The surface our binder covers is a mostly helical patch on a bacterial carrier domain-containing protein. Valines, a leucine and a proline give it a greasy middle, and glutamates and aspartates line much of its rim. A 94-residue minibinder lies across it, using mainly its first and third helices.

The target is: MKSSRGETHHGQRRSRLPTGKKHLVTLEEVRCRLRSLLHEIAGIEPDEITEDAAFDTTLVIQSVQLVELQVALEEEFETELDPVYMVELNRFGDIAEYIYRRARGEEVP

The starting binder is: SGMSAAFRRLARLAVEGIGPEDIAILREDLEEVIENIDELSDQGLQFLRDIVDLLEERVRAAGDPDLMEIVREAKRAVEEAERRQRRRERRRRQ

Co-folded model of the target and the binder:
């Protein structure tokens, strides 16, 4: 007896239950998206952002921009991010790794 | 932690705006952060200062005296914490 596949989602609501999509997030994808959002929000050239770039002194991110970034990242990666922790991490690479760990469901700030 | 969650919500309110349904949450979150203000790093305290300043702008525009009182108390607590930070810095230079 063969099973038919019923794949119709009539609800069109966000399907945020555990899916394979969370397992597709890579650290490099997070880096790329973070660079892109920094360009969109703060006008920073993505290819000028090194792993050790400091948000406060190298990129000169203002607090309003950091919150805008936080909100965009939370929506994109479907997680919650602590903006104070992001400020304390400060370096691009460390912030990207934090986002990555949160996106995978790790219990960090 | 309760402090991380409080900061997250305060930051969103400061940037996105404060509705009538947010008053109780604003009060609770500010109290949580202020009660633990000395646990903040220097960078965290500066970020809190910026957030409180943004909240003050939002509340002043709304003209809500109860919210303004809450935000002014938070601003005072931040200023006191900044003074403690400067005193600690001066002692280290001794």
């Amino acid at each position: 007896m063969k099973s038919s596949r019923g794949e119709t989602h009539h609800g069109q609501r966000r399907s945020r239950l555990p899916t394979g999509k969370k397992h597709l997030v890579t650290l490099e994808e997070v880096r790329c998206r973070l660079r892109s959002l920094l360009h969109e929000i703060a006008g920073i050239e993505p290819d000028e952002i090194t792993e050790d770039a400091a948000f406060d002194t190298t990129l000169v991110i203002q607090s309003v921009q950091l919150v805008e970034l936080q909100v965009a990242l939370e929506e994109e990666f479907e997680t919650e991010l602590d903006p104070v922790y992001m400020v304390e991490l400060n370096r691009f690479g460390d912030i990207a790794e934090y986002i990555y760990r949160r996106a995978r469901g790790e219990e960090v700030p | 932690s309760g402090m991380s969650a409080a900061f997250r919500r305060l930051a969103r309110l400061a940037v996105e705006g404060i509705g009538p349904e947010d008053i109780a949450i604003l009060r609770e979150d500010l109290e949580e952060v202020i009660e633990n203000i000395d646990e903040l790093s220097d960078q965290g305290l500066q970020f809190l200062r910026d957030i409180v300043d943004l909240l003050e702008e939002r509340v002043r525009a709304a003209g809500d005296p109860d919210l303004m009182e809450i935000v002014r108390e938070a601003k005072r607590a931040v200023e006191e914490a900044e003074r403690r930070q400067r005193r600690r810095e001066r002692r280290r230079r001794q």

Every structure and outcome we discuss is a computer prediction of the interface, with no laboratory measurement behind it. Each step mutates the best design so far, which we call the parent. Residues named here with numbers from 56 upward belong to the target, and those below 56 to the binder.

## Step 1: L40Y and Q43K

We begin with loop residue Leu40, which grazes the target's Val84, and Gln43 in helix 3, which grazes Val87. With tyrosine and lysine in their places, the design outperforms the start in silico and becomes the parent. Tyr40 packs against Val84, while Lys43 rests on Val87 and forms a salt bridge with Asp56. Added nonpolar contact and charge pairing may both help, but we cannot divide the credit.

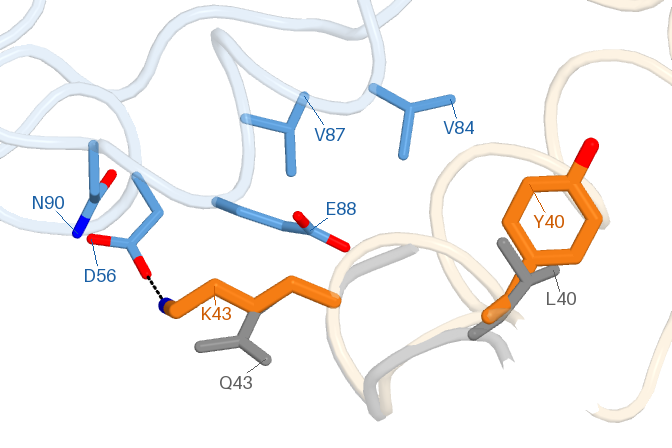
Q43K and L40Y near Asp56, Val84 and Val87, with old side chains gray, new ones orange and target residues blue. The close-ups each come from a single predicted structure, whose polar contacts are dashed; only those that persist from model to model count as bonds in the text.

## Step 2: R8F and Y40F

Arg8, in helix 1, forms salt bridges with Glu74 and Glu80 and hydrogen-bonds to the backbone of Leu81; Tyr40 lies on Val84. Both become phenylalanine, and the pair underperforms in silico. Phe40 keeps its contact and Phe8 finds Gln70, Val71, Glu74 and Pro83, but the arginine's polar bonds vanish, as does the bridge from Arg12 to Glu74. Lost charge pairing is the likelier cause.

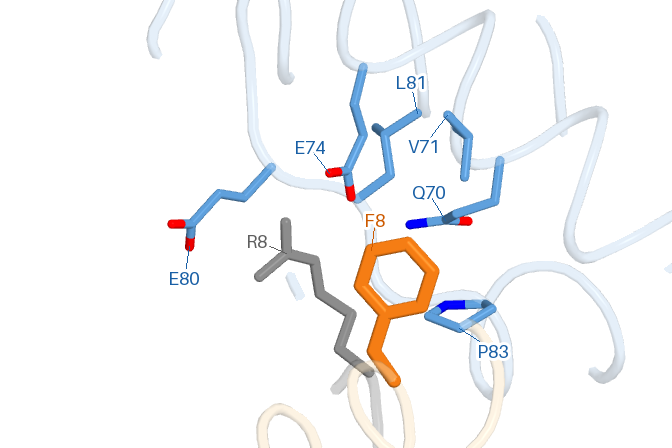
R8F among Gln70, Val71, Glu74, Glu80, Leu81 and Pro83.

## Step 3: L54F

In helix 3, Leu54 sits against Val64. Phenylalanine here underperforms the parent in silico. The ring still reaches Val64, but Val15 loses that valine and Ser4 loses its hydrogen bond to Asp82. Perhaps the added bulk nudges helix 1 out of place.

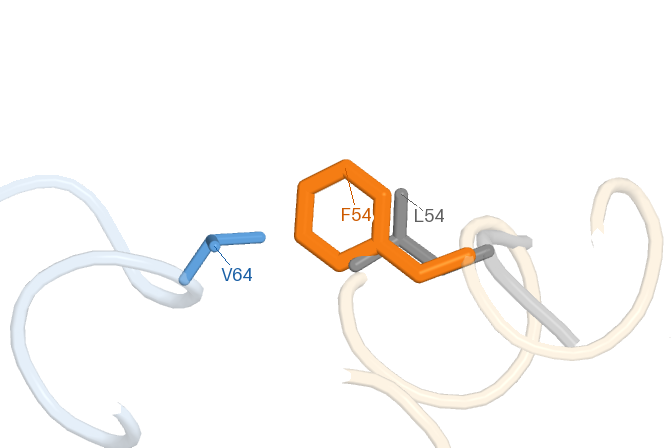
L54F beside Val64.

## Step 4: S4A

Ser4, early in helix 1, hydrogen-bonds to Asp82. The alanine version outperforms the parent in silico, so we carry it forward. Ala4 only brushes Asp82, and the contacts do not explain the gain. Alanine's stronger preference for helices is one possibility.

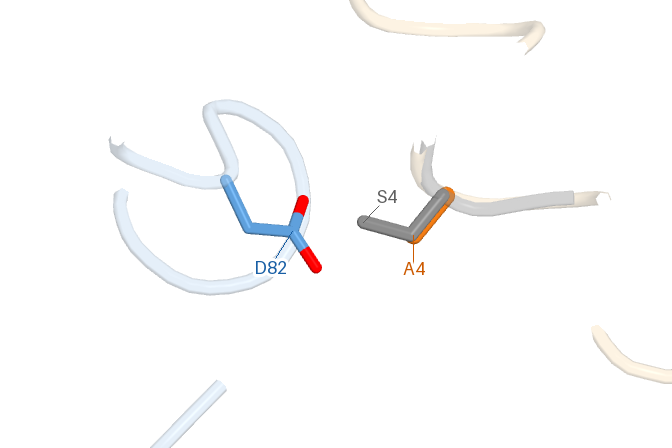
S4A next to Asp82.

## Step 5: A11G

Further along helix 1, Ala11 puts its methyl group against Val67. Glycine removes that group, and in silico the design underperforms. Gly11 hardly reaches the valine, so we probably lose a small hydrophobic contact and some helix stability.

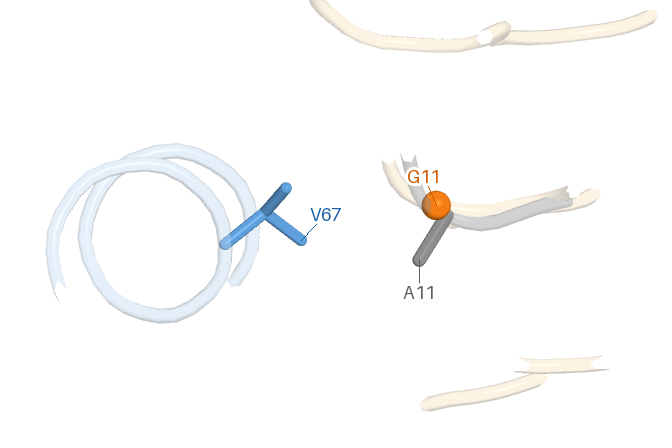
A11G facing Val67.

## Step 6: D50L

Asp50, in helix 3, lies against Ser63 and hydrogen-bonds to it. Swapping in leucine gives a design that underperforms badly in silico. Leu50 touches Ser63 without the hydrogen bond, and the whole binder shifts, with Ala11 leaving Val67 and Arg12 leaving Val71. There may be too little room for leucine.

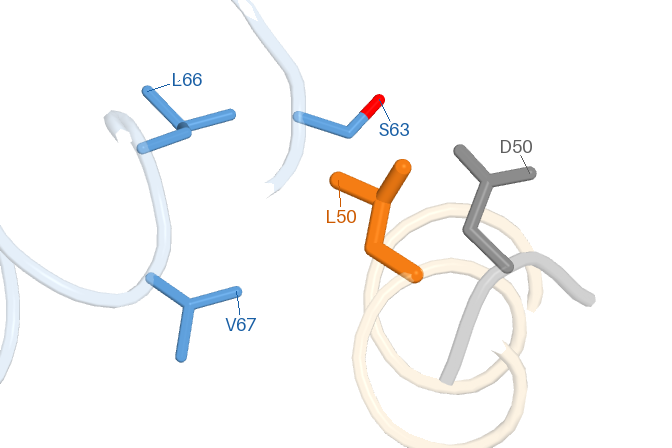
D50L near Ser63, Leu66 and Val67.

## Step 7: Y40L and K43L

Now leucine replaces both Tyr40, which contacts Val84, and Lys43, which pairs with Asp56 and leans on Val87. In silico, this underperforms by a wide margin. Leu40 has no stable partner, Leu43 scarcely meets Val87, and the salt bridge is gone. That supports the value of the first step's pair, again without separating its members.

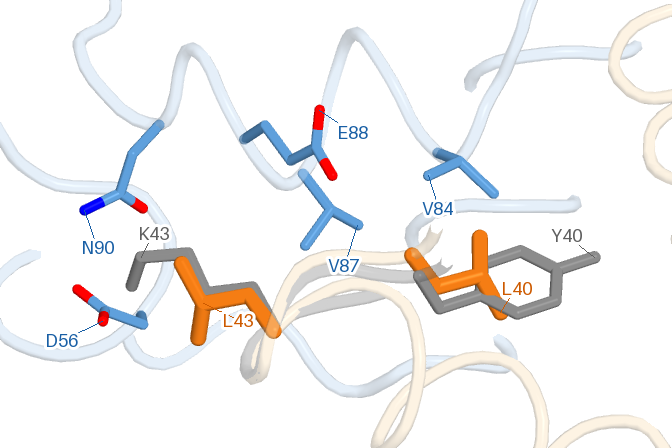
K43L and Y40L near Asp56, Val84 and Val87.

## Step 8: V15K

Val15, in helix 1, nestles against Val64 and Val67. A lysine there strongly underperforms in silico. It touches Val67 and Glu68 but forms no salt bridge, and Phe47 loses Val67. An acidic neighbor apparently cannot compensate for placing a charge on this greasy spot.

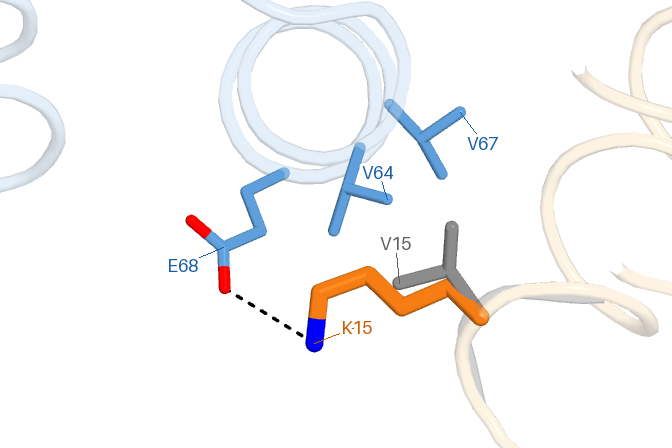
V15K with Val64, Val67 and Glu68.

## Step 9: L54Y

We return to Leu54 on Val64, this time with tyrosine. The mutant heavily underperforms in silico. Tyr54 still meets Val64, so the contacts say little about why. Given the phenylalanine result, an aromatic ring seems a poor fit, and a hydroxyl beside the valine may add to the cost.

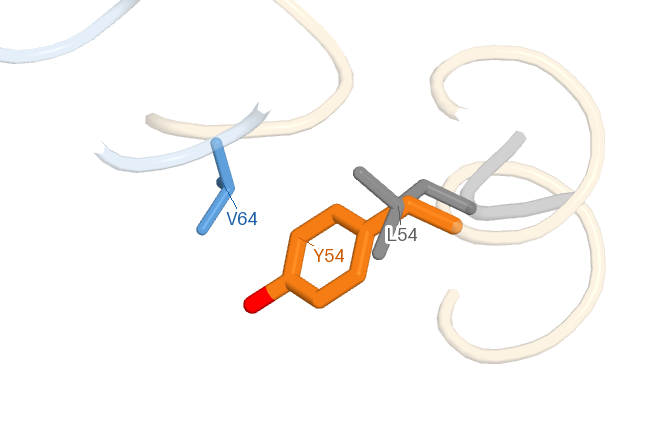
L54Y beside Val64.

## Step 10: F47P

Phe47 reaches from helix 3 into the middle of the patch, touching Ser63, Leu66, Val67, Pro83, Val84 and Val87. With proline, the design underperforms severely in silico. The prediction no longer settles on a reliable binding arrangement. Proline removes the ring and tends to break helices, and either could be responsible.

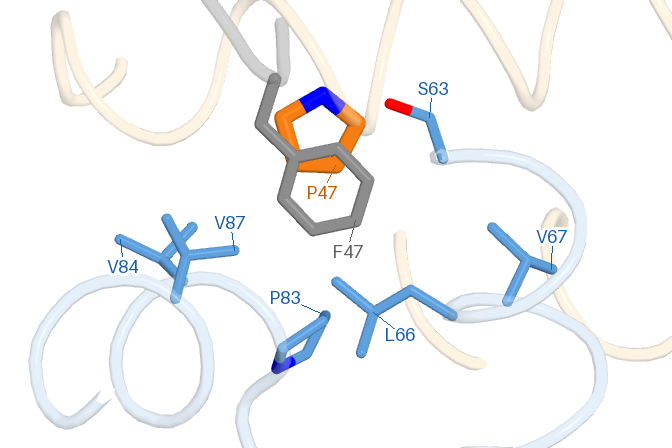
F47P at the site formed by Ser63, Leu66, Val67, Pro83, Val84 and Val87.

## Step 11: D50G

Back at Asp50, hydrogen-bonded to Ser63, we now have glycine. This outperforms in silico and gives us a new parent. Gly50 only skims Ser63, Val64 and Val67. Helix 1 trades contacts: Arg8 gains packing on Glu74 and Val15 on Glu68, while Ala11, Arg12 and Val15 each loosen from a target valine. The hydrogen bond is evidently dispensable, which suggests that space matters more here.

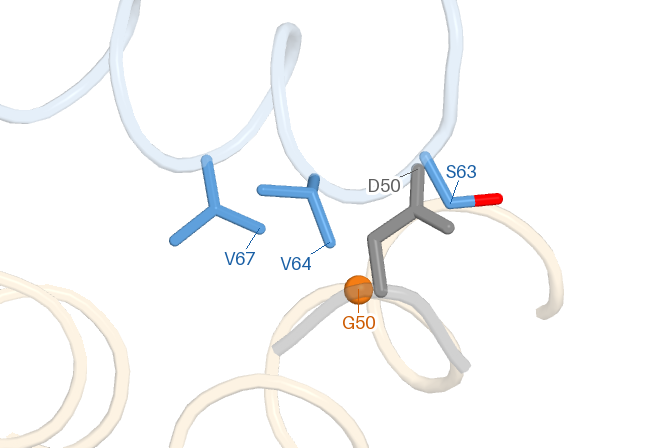
D50G near Ser63, Val64 and Val67, with the old binder laid onto the new pose.

## Step 12: A11I and R12L

Ala11 now lightly touches Val67, Gln70 and Val71, and Arg12 forms salt bridges with Glu74 and Glu75. Making them isoleucine and leucine yields a design that underperforms in silico. Ile11 packs against Val67, Gln70 and Pro83, but Leu12 only grazes Val71, and Val15 loses Glu68 and Val71. The missing salt bridges, crowding at position 11, or both could account for it.

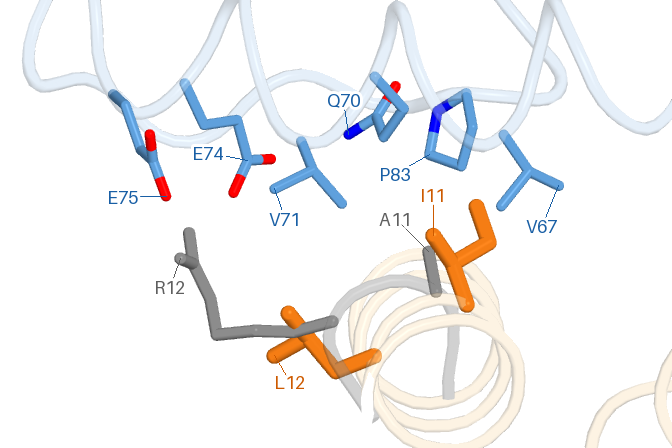
A11I and R12L with Val67, Gln70, Val71, Glu74, Glu75 and Pro83.

## Step 13: A11M and S41R

Here methionine replaces the lightly touching Ala11, and arginine replaces loop residue Ser41, which hydrogen-bonds to Glu88. Together they underperform sharply in silico. Met11 reaches Val67, Gln70 and Pro83, yet Arg41 finds no lasting partner, and Ala4 and Arg8 lose packing. Methionine may wedge helix 1 away, though the lost hydrogen bond could matter as much.

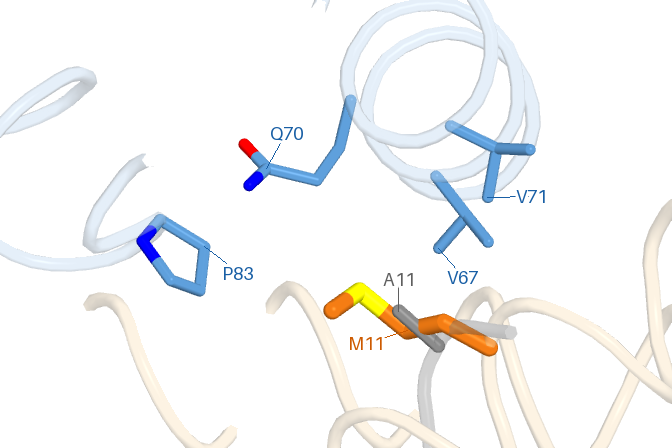
A11M among Val67, Gln70, Val71 and Pro83.

## Step 14: G50K

Gly50 hovers just off Ser63, Val64 and Val67. In silico, lysine at this position greatly underperforms. It presses against Ser63 and Leu66, while the binder's Gln46 loses hydrogen bonds to Ser63 and the backbone of Ile61. A long side chain seems to block the close approach of helix 3.

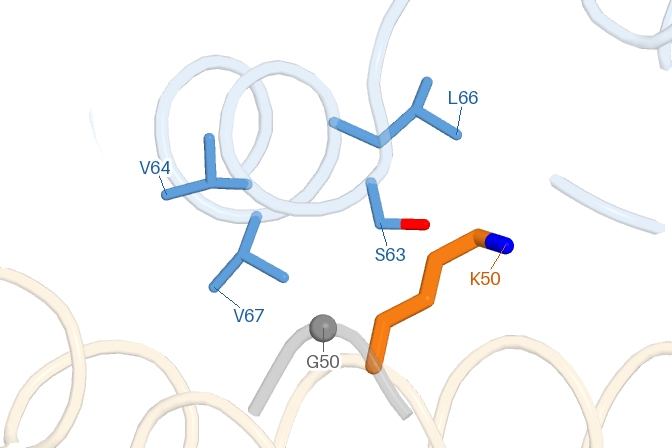
G50K near Ser63, Val64, Leu66 and Val67.

## Step 15: R8L and F47V

Arg8 pairs with Glu74 and Glu80, and Phe47 now covers Leu66, Val67, Gln70 and Pro83. With leucine and valine respectively, the design underperforms by a long way in silico. Leu8 merely touches Glu80, and Val47 reaches only Pro83 and Val84. The polar links from Ser41 and Lys43 also disappear. Both charge pairing and central packing suffer, so neither mutation can take the blame alone.

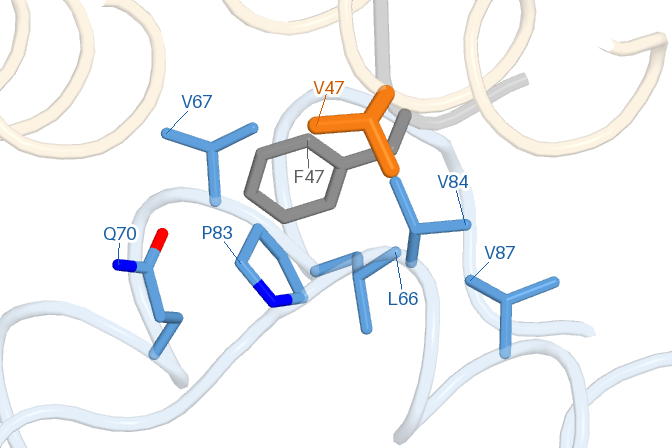
F47V with Leu66, Val67, Gln70, Pro83, Val84 and Val87.

## Step 16: A11F and G50F

Ala11 and Gly50, each in faint contact around Val67, both become phenylalanine. The result dramatically underperforms in silico. Phe11 lies on Val67, Gln70 and Pro83, and Phe50 on Ser63, Val64 and Val67, but Ala4, Arg8 and Val15 all lose packing. The rings probably prop the helices away from the surface, a reminder that new contacts need not mean a better fit.

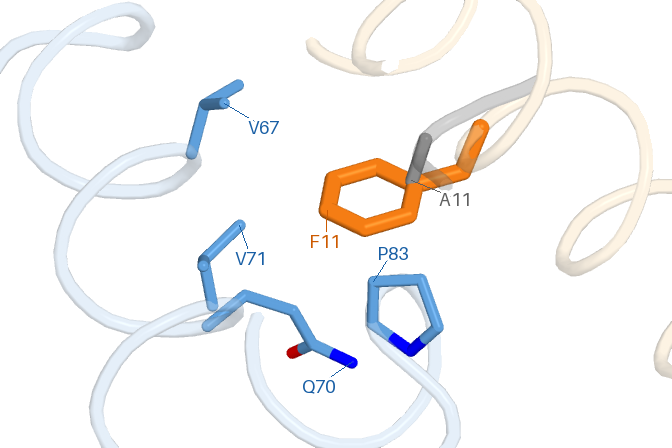
A11F among Val67, Gln70, Val71 and Pro83.

## Step 17: G44K and F47W

Gly44, in helix 3, just brushes Val84, Val87 and Glu88, while Phe47 spans Leu66, Val67, Gln70 and Pro83. Lysine and tryptophan in these places underperform drastically in silico. Lys44 meets Val84, and Trp47 keeps the old ring's partners and adds Val87. However, Lys43, Gln46 and Arg49 each lose a contact, suggesting that bulk at either position displaces helix 3.

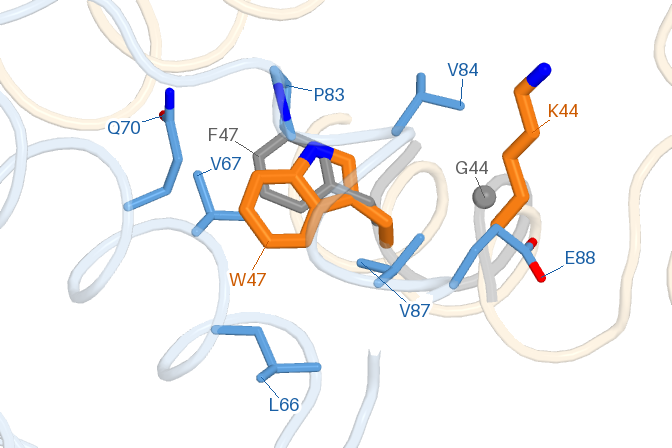
G44K and F47W with Leu66, Val67, Gln70, Pro83, Val84, Val87 and Glu88.

## What the target asks of a binder

Our best design comes from step 11 and carries S4A, L40Y, Q43K and D50G. It far outperforms the start in silico, and its interface is predicted with confidence.

Its sequence is: SGMAAAFRRLARLAVEGIGPEDIAILREDLEEVIENIDEYSDKGLQFLRGIVDLLEERVRAAGDPDLMEIVREAKRAVEEAERRQRRRERRRRQ

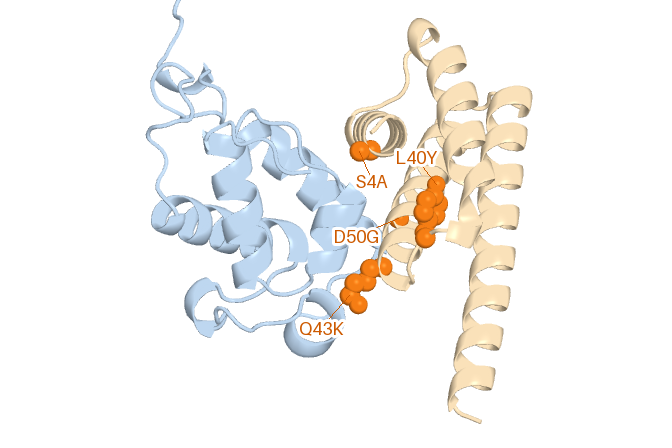
The final complex, with the target pale blue, the binder pale orange and side chains that differ from the start as orange spheres.

The predictions favor a closely fitted hydrophobic center. Phe47 covers the site around Leu66, Val67 and Pro83, with Phe7 on Pro83 and Val84. Medium aliphatic side chains, Val15, Ile51 and Leu54, gather around Val67.

At the acidic rim, they favor Arg8 and Arg12 facing Glu74, Glu75 and Glu80, and Lys43 facing Asp56. Ser41 and Gln46 supply hydrogen bonds. Evidence for these rim residues comes from paired mutations or from contacts alone. Tyr40 arrives with Lys43 but holds no steady contact in the final model, so its contribution is uncertain.

Elsewhere, the predictions favor small residues: alanine at 4 and 11, and glycine at 50. They argue against bulk at 50 and probably 11, glycine at 11, aromatic rings at 54, lysine at 15, proline at 47, and trading the rim's positive charges for hydrophobic side chains.